Interviewer: The target is a bacterial LTD domain-containing protein.

Target sequence: MFRVIGVETGDHPRKEFVVIRNQSLRYENLRGWAITDESYFTAEPRVLAERLYIFREELMVEPGAYVALCTGSGENHWTRAGDGRSVYVVYWGRERPVWRDSQRVMLIHVAHVAPSTVMPQPLQARG

Starting minibinder sequence: MTARERLRRKLDEYDEAWDRAPNGGDDLSALIDLWIQIASLLRWSAELEDDPEFREARRRFVR

Backbone model:
């Protein structure tokens, strides 16, 4: 299971990133995980599309390794943290920071969702 | 070197990396590496848990 370790943000998208870590004892597939903030529960779909990143790349991440989602542009690559663990750096390619006004950045795991209707779901979990 | 001295050193290195490398990919990797080291020190060093010197750092690097 991945967990959010923290978020660094600022006035430049290439200096903004979310760090997550595979805290399980097994390899975990990055594909199907998504990063968003508290707006997930309240935002219109158009706004949410700009504040939701979905990992589409199938990648088995080893136990204890990190993934960093950088808001700006670059080529995805591996690097290493000072504790010897691997870090996979993923670039969203946005031109502006996303998380500066976020209260909480979070992970969502979507294994499989089959469409059942076209009707909107009730917002009962909205706090 | 104590955990406090290590953390102070890492925070200084982070500020320098932050200022030095606004756009470079290699500099982002260094920044992420330092970020993880700082977060780890704050999370796992019991000595630092109640230290008011690092209250702001804890807000920044630990959820």
């Amino acid at each position: 299971m991945f967990r959010v370790i923290g978020v660094e943000t600022g006035d430049h998208p290439r200096k903004e990133f979310v760090v997550i870590r595979n805290q399980s004892l097994r390899y975990e597939n990055l594909r199907g995980w998504a990063i968003t903030d508290e707006s997930y529960f309240t935002a219109e779909p158009r706004v949410l599309a700009e504040r939701l990143y979905i990992f589409r790349e199938e990648l088995m991440v080893e136990p204890g390794a990190y993934v960093a989602l950088c808001t700006g542009s670059g080529e995805n690559h591996w690097t290493r943290a000072g504790d010897g663990r691997s870090v996979y750096v993923v670039y969203w390619g946005r031109e502006r920071p996303v998380w500066r006004d976020s209260q909480r950045v979070m992970l969502i795991h979507v294994a499989h969702v089959a469409p059942s209707t076209v009707m909107p779901q009730p917002l009962q979990a909205r706090g | 070197m104590t955990a406090r001295e290590r953390l102070r050193r890492k925070l200084d290195e982070y500020d320098e990396a932050w200022d030095r490398a606004p756009n470079g990919g290699d500099d982002l990797s260094a920044l992420i590496d330092l970020w993880i080291q700082i977060a780890s020190l704050l999370r796992w060093s019991a000595e630092l848990e109640d230290d008011p010197e690092f209250r702001e750092a804890r807000r920044r690097f630990v959820r």

Designer: All structures and outcomes here are computed predictions, not measurements.

Interviewer: Assume L31G/R43V is introduced into the binder. Is binding predicted to drop?

Designer: Yes, it's predicted to drop sharply. Leu31, in the binder's second helix, rests against target Phe17, which glycine hardly reaches. Binder Arg43 only grazes target Ile5, and valine makes no lasting contact. Lost hydrophobic cover on Phe17 is a plausible cause, though the mutations aren't separated.

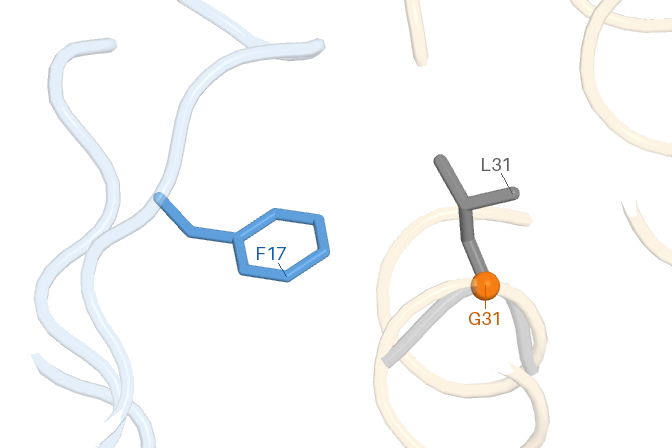
L31G beside target Phe17, with the old side chain gray, the new one orange and target residues blue. In every panel, a dashed line is a polar contact in that particular model; some don't hold up in repeat predictions, and the text doesn't count them.

Interviewer: In the model, does P22L/L28V/I32K tighten or loosen the complex?

Designer: It loosens the modelled complex greatly, leaving no reliable placement for the binder. Originally, binder Pro22 skims the target, Leu28 meets target Phe17, Cys70 and Tyr91, and binder Ile32 meets target Phe17, Ala68 and Val89. Burying a lysine there would probably be costly.

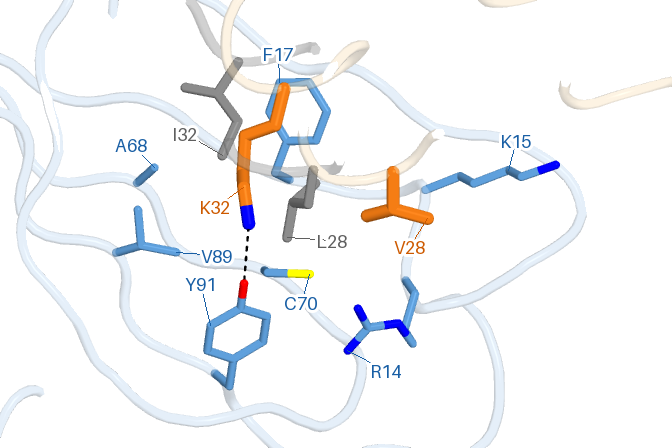
I32K and L28V with target Phe17, Ala68, Cys70, Val89 and Tyr91.

Interviewer: Is Y14H/W18F/R63Q better, worse or the same as the current lead?

Designer: Far worse in predicted binding. Binder His14 still hydrogen-bonds to target Glu8, but the smaller ring at 18 loses target Gly10. The binder's last residue leaves target Ile5 and Gly6 for the backbone of Val105. No single change clearly explains the size of the drop.

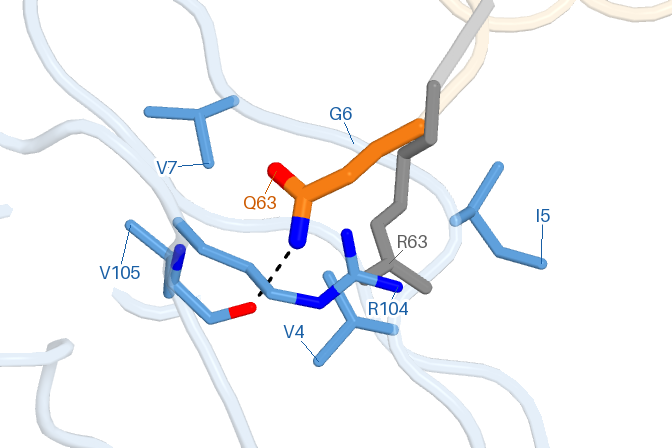
R63Q with target Ile5, Gly6, Arg104 and Val105.

Interviewer: Is I36V/R60H likely to hurt the interaction?

Designer: Yes, it's predicted to hurt badly. Shortening binder Ile36 loses target Val19. In the third helix, Arg60's salt bridge to target Glu8 gives way to a hydrogen bond and packing from histidine. Both reach and charge may matter.

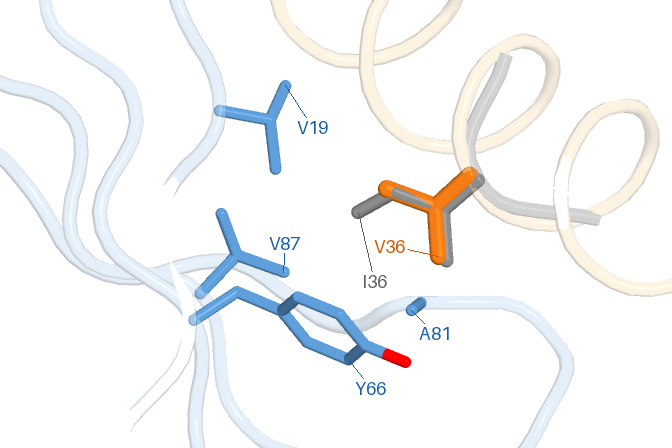
I36V with target Val19, Tyr66 and Ala81.

Interviewer: Suppose the step is Y14F/R63A. Does predicted binding fall?

Designer: Yes, it falls. Binder Phe14 touches target Glu8 but lacks the hydroxyl that bonded to it, while alanine at 63 only brushes target Ile5 and Gly6. Either loss could contribute.

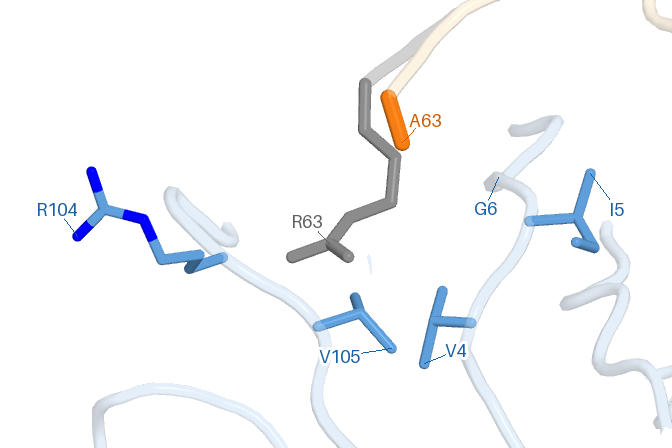
R63A with target Ile5 and Gly6.

Interviewer: Does P22E/S29Y/Q37H make the modelled complex tighter or looser?

Designer: Much looser. Binder Glu22 forms a salt bridge with target Lys15 but sits near the target's negative Asp11. Tyrosine at 29 gives up serine's hydrogen bond to target His77 and its contact with Thr79; histidine at 37 still meets target Gly82. Repulsion and lost contacts may outweigh the new bridge.

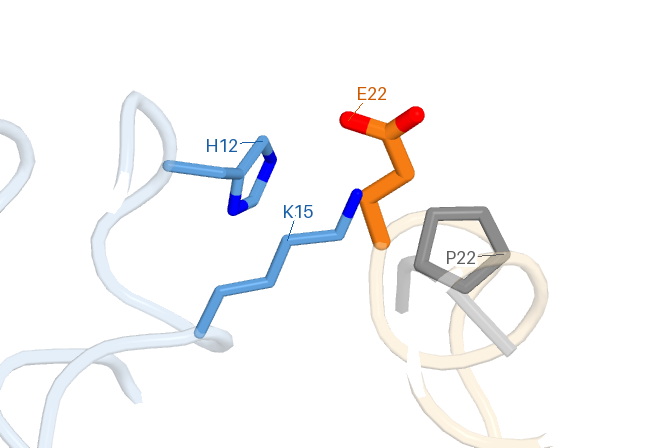
P22E with target His12 and Lys15.

Interviewer: How does L28H/R63Q compare with the current lead?

Designer: It's predicted to bind better, and replaces the starting design as the current lead. In the binder's loop, His28 leaves target Phe17 but keeps Cys70 and Tyr91, adding hydrogen bonds to Tyr91 and the target's Arg14 backbone. Binder Gln63 bonds to the backbone of target Val7 and removes a positive charge near target Arg104. Better polar pairing at either site could explain the gain.

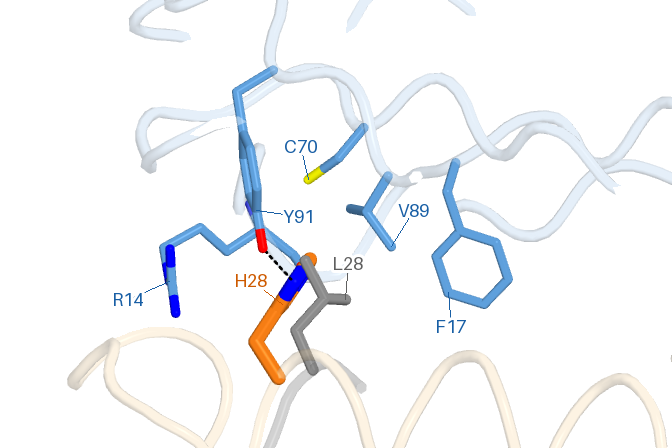
L28H with target Arg14, Phe17, Cys70 and Tyr91.

Interviewer: If H28Y/F61H/Q63Y is added, is binding expected to weaken?

Designer: Yes, a large loss is expected. Binder Tyr28 trades histidine's hydrogen bonds for bonds to the backbone of target Pro13 and Glu16. Binder Tyr63 lies along the target from Val4 to Val7, and position 61 stays marginal. These plentiful contacts don't readily explain the result.

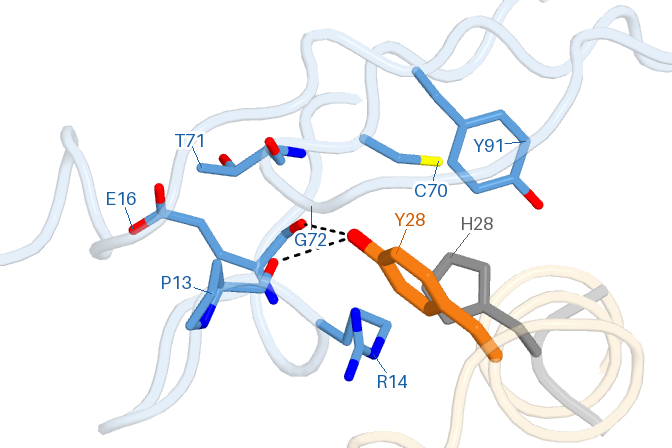
H28Y with target Pro13, Arg14, Glu16 and Tyr91.

Interviewer: Does H28L/W35Y tighten or loosen the computed complex?

Designer: Neither; it comes out about level, so the current lead stays. Leucine at 28 regains target Phe17 but gives up histidine's hydrogen bonds. In the second helix, Tyr35 loses tryptophan's contacts with target Ile5 and Val19 but bonds to the target's Val7 backbone. The changes may offset each other.

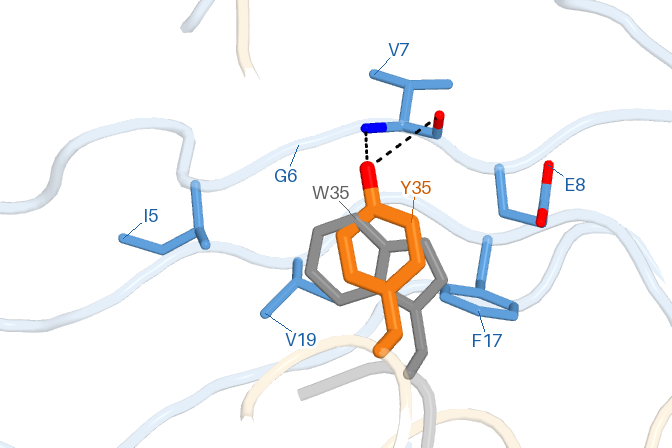
W35Y with target Ile5, Val7, Phe17 and Val19.

Interviewer: Is W18R/L31H/W35Y better, worse or level?

Designer: Worse, by prediction. Binder Arg18 keeps target Lys15 but loses tryptophan's contacts with Glu8 and Gly10. Binder His31 puts a polar ring against target Phe17 and Lys15, while tyrosine at 35 again bonds to target Val7. Poorer packing at 18 or 31 is a reasonable guess.

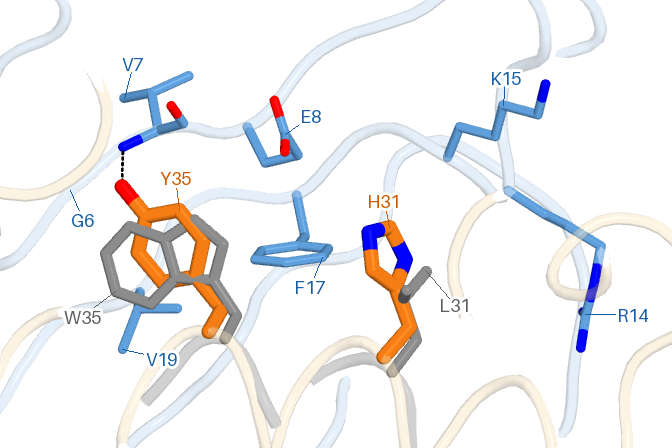
W35Y and L31H with target Val7, Lys15 and Phe17.

Interviewer: Would P22A/L31Y/W35R be likely to harm binding?

Designer: Yes, severely, and the prediction finds no trustworthy binding arrangement. In the current lead, Pro22 touches target His12 and Lys15, while binder Leu31 and Trp35 both cover target Phe17. Extra bulk and charge may disrupt that hydrophobic patch.

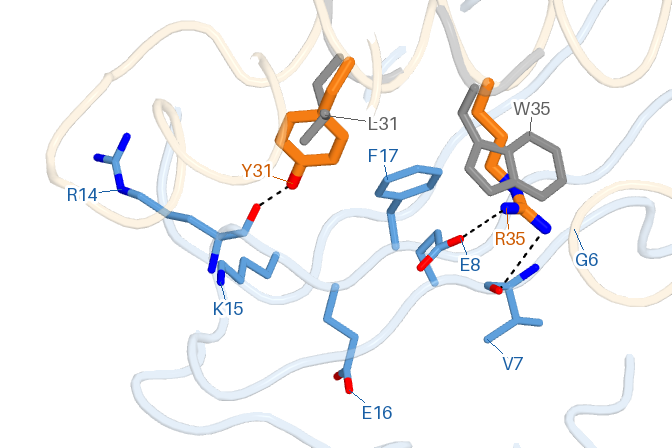
W35R and L31Y with target Val7, Glu8, Lys15 and Phe17.

Interviewer: Assume W18H/G25D/W35Y goes in. Is binding predicted to drop?

Designer: No, it's predicted to rise, and all three mutations join the current lead. Binder His18 loses target Gly10 but stays against Glu8 and Lys15, with its side chain bonding to the Lys15 backbone. Next door, binder Asp19 gains a salt bridge to that lysine. Binder Tyr35 bonds to the backbone of target Val7, and binder Asp25 has no stable partner. Rings that both pack and hydrogen-bond may suit this surface, but no mutation earns the credit alone.

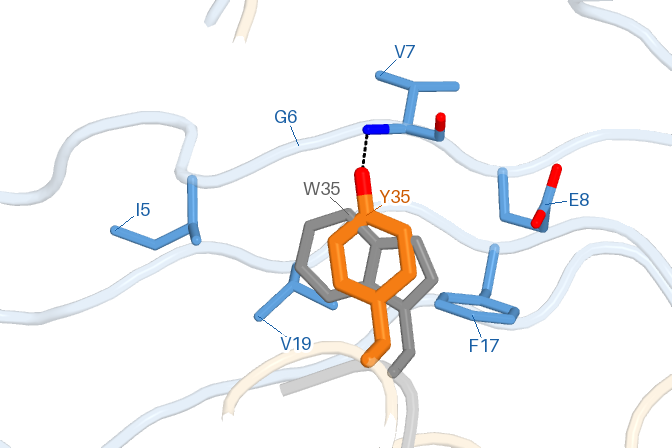
W35Y with target Gly6, Val7, Glu8 and Phe17.

Interviewer: In the model, does P22D/S29L/V62L strengthen or weaken the complex?

Designer: It greatly weakens the modelled complex, and the binder shifts. Binder Asp22 pairs with target Lys15 near the target's Asp11, while binder Asp19 loses its bridge. Leucine at 29 cannot make serine's hydrogen bonds to target His77 and Thr79, and position 62 stays uninvolved. Disturbed polar pairing may be responsible.

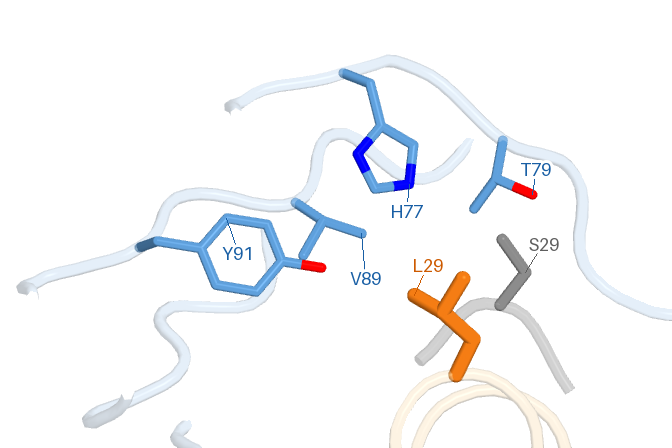
S29L with target His77, Thr79 and Val89.

Interviewer: Where does N23M/I36V stand against the current lead?

Designer: Its predicted binding is far worse. Binder Met23 keeps the backbone bond to target Arg14 and adds packing there, but binder Asp19's bridge disappears. Valine at 36 again falls short of target Val19, suggesting that isoleucine's extra carbon is useful.

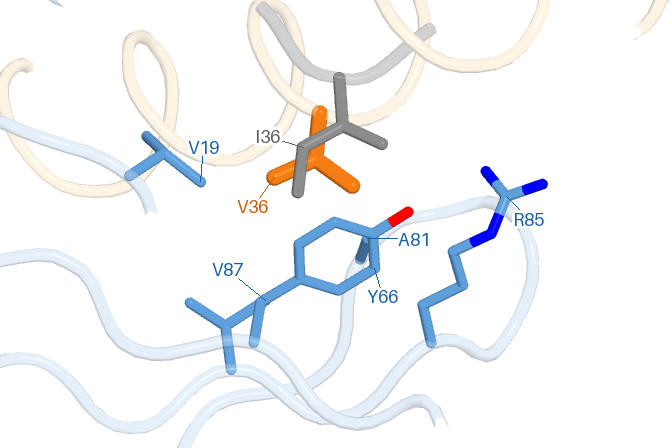
I36V with target Val19 and Tyr66.

Interviewer: Is H18D/P22Q likely to damage the interaction?

Designer: Yes, the predicted damage is large. Binder Asp18 forms a salt bridge to target Lys15, but histidine's packing and backbone bond vanish, as does binder Asp19's bridge. Glutamine at 22 scarcely reaches that lysine. The binder seems to exchange one bridge for another while losing close fit.

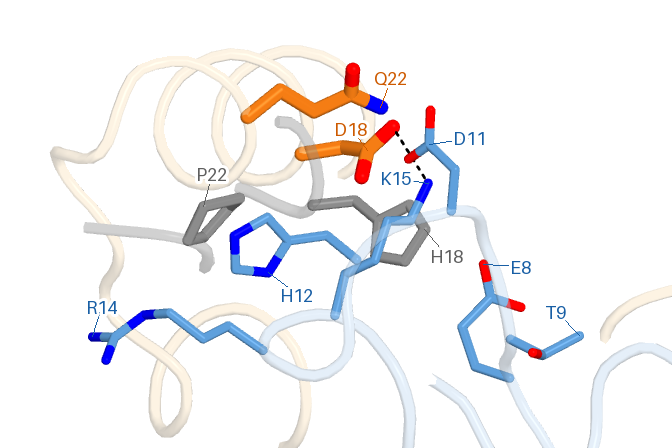
H18D and P22Q with target Glu8, His12 and Lys15.

Interviewer: With P22D/F54Y, would predicted binding decline?

Designer: Yes, steeply. Binder Asp22 again pairs with target Lys15 near the like charge of Asp11, and binder Asn23 and Asp26 lose their backbone bonds to target Arg14. Proline may hold this loop in shape. Position 54 has no persistent target contact, although an indirect effect is possible.

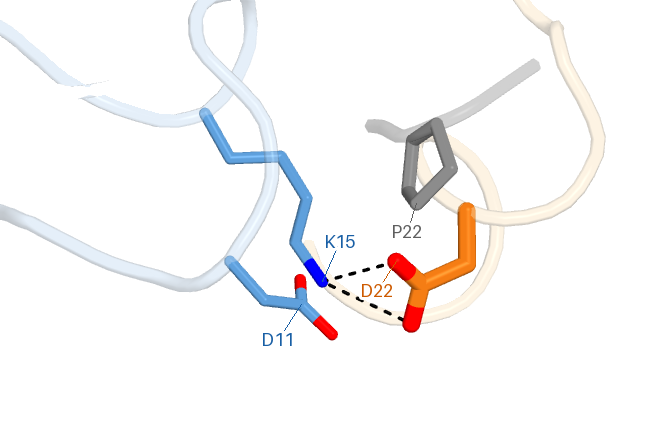
P22D with target Asp11 and Lys15, the old binder laid onto the new pose.

Interviewer: Does N23E/L31H tighten or loosen the modelled complex?

Designer: It loosens it. Binder Glu23 loses the backbone bond to target Arg14, and histidine replaces leucine against target Phe17, also touching Lys15. Binder His18 and Asp19 lose their bonds to that lysine, so the disturbance may spread beyond the mutated sites.

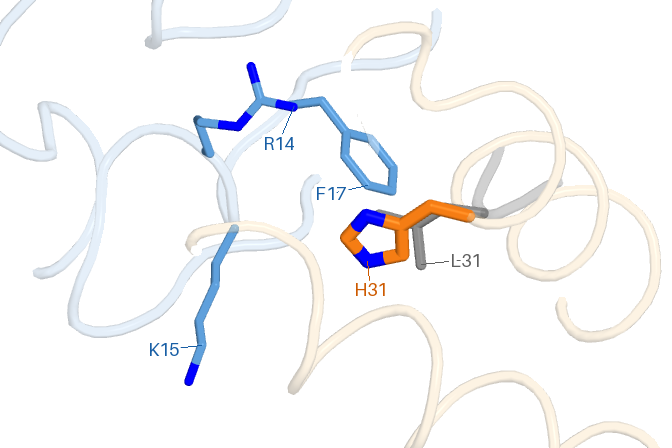
L31H with target Arg14, Lys15 and Phe17.

Interviewer: Is H18W/H28L/S29T better, worse or the same?

Designer: Worse in predicted binding. Binder Trp18 and Leu28 still lie against the target but lack the histidines' side-chain hydrogen bonds. Binder Thr29 bonds to target His77 but no longer to Thr79. Added hydrophobic surface apparently fails to compensate.

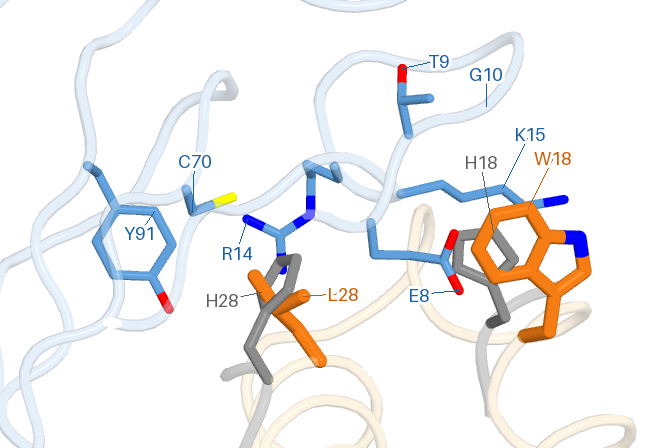
H28L and H18W with target Glu8, Arg14, Lys15 and Tyr91.

Interviewer: Is S29L/S40M expected to hurt binding?

Designer: Yes, it's expected to hurt. Binder Leu29 touches target His77 and Val89 but forfeits serine's hydrogen bonds, and binder Asp19's bridge is lost. Methionine at 40 newly reaches target Ile5, which seems insufficient to make up the difference.

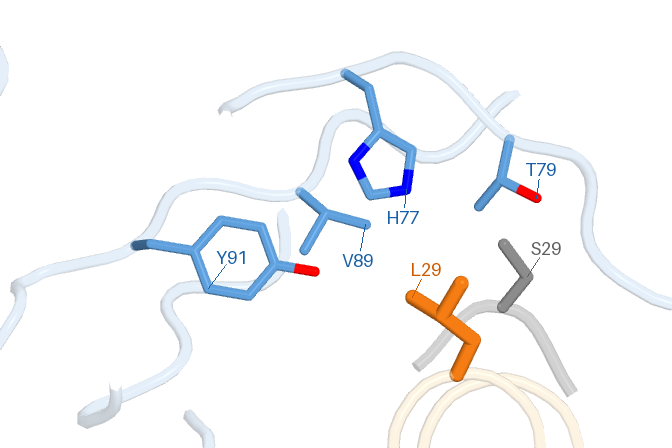
S29L with target His77, Thr79, Val89 and Tyr91.

Interviewer: Which design is best overall?

Designer: The one carrying W18H/G25D/L28H/W35Y/R63Q. It's predicted to bind far better than the start, with a confidently modelled interface.

Its sequence: MTARERLRRKLDEYDEAHDRAPNGDDDHSALIDLYIQIASLLRWSAELEDDPEFREARRRFVQ

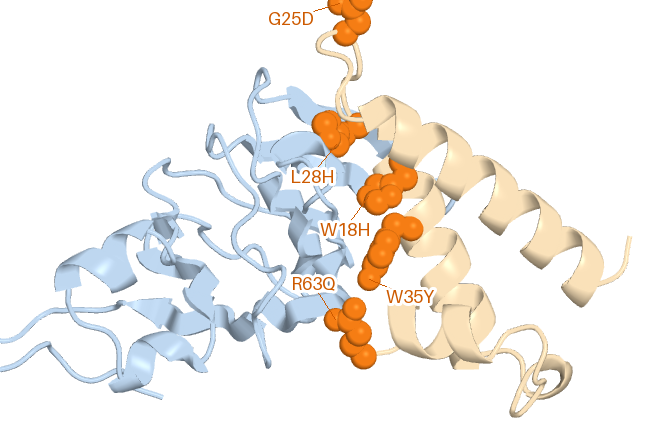
The whole final complex, with the target pale blue, the binder pale orange and side chains that differ from the start as orange spheres.

Interviewer: What does this target want from a binder?

Designer: The predictions favor a hydrophobic center with well-placed hydrogen bonds around it. Mutations always come in groups here, so individual preferences are inferences. Binder Leu31, Ile32 and Ile36 cover target Phe17, Val19, Tyr66, Ala68 and Val89. Beside them, position 35 suits an aromatic ring, with tyrosine also bonding to the target's Val7 backbone.

Around that center, the favored binder has His18 and Asp19 at target Lys15, histidine at 28 for target Arg14 and Tyr91, and a small serine at 29 for target His77 and Thr79. Binder Tyr14 and Arg60 offer a hydroxyl and a positive charge to target Glu8, while a neutral glutamine at 63 reaches target Val7.

The predictions disfavor designs that replace binder Pro22, enlarge Ser29, shorten Ile36, exchange Leu31 for glycine or a polar ring, or put a positive charge at 32 or 35.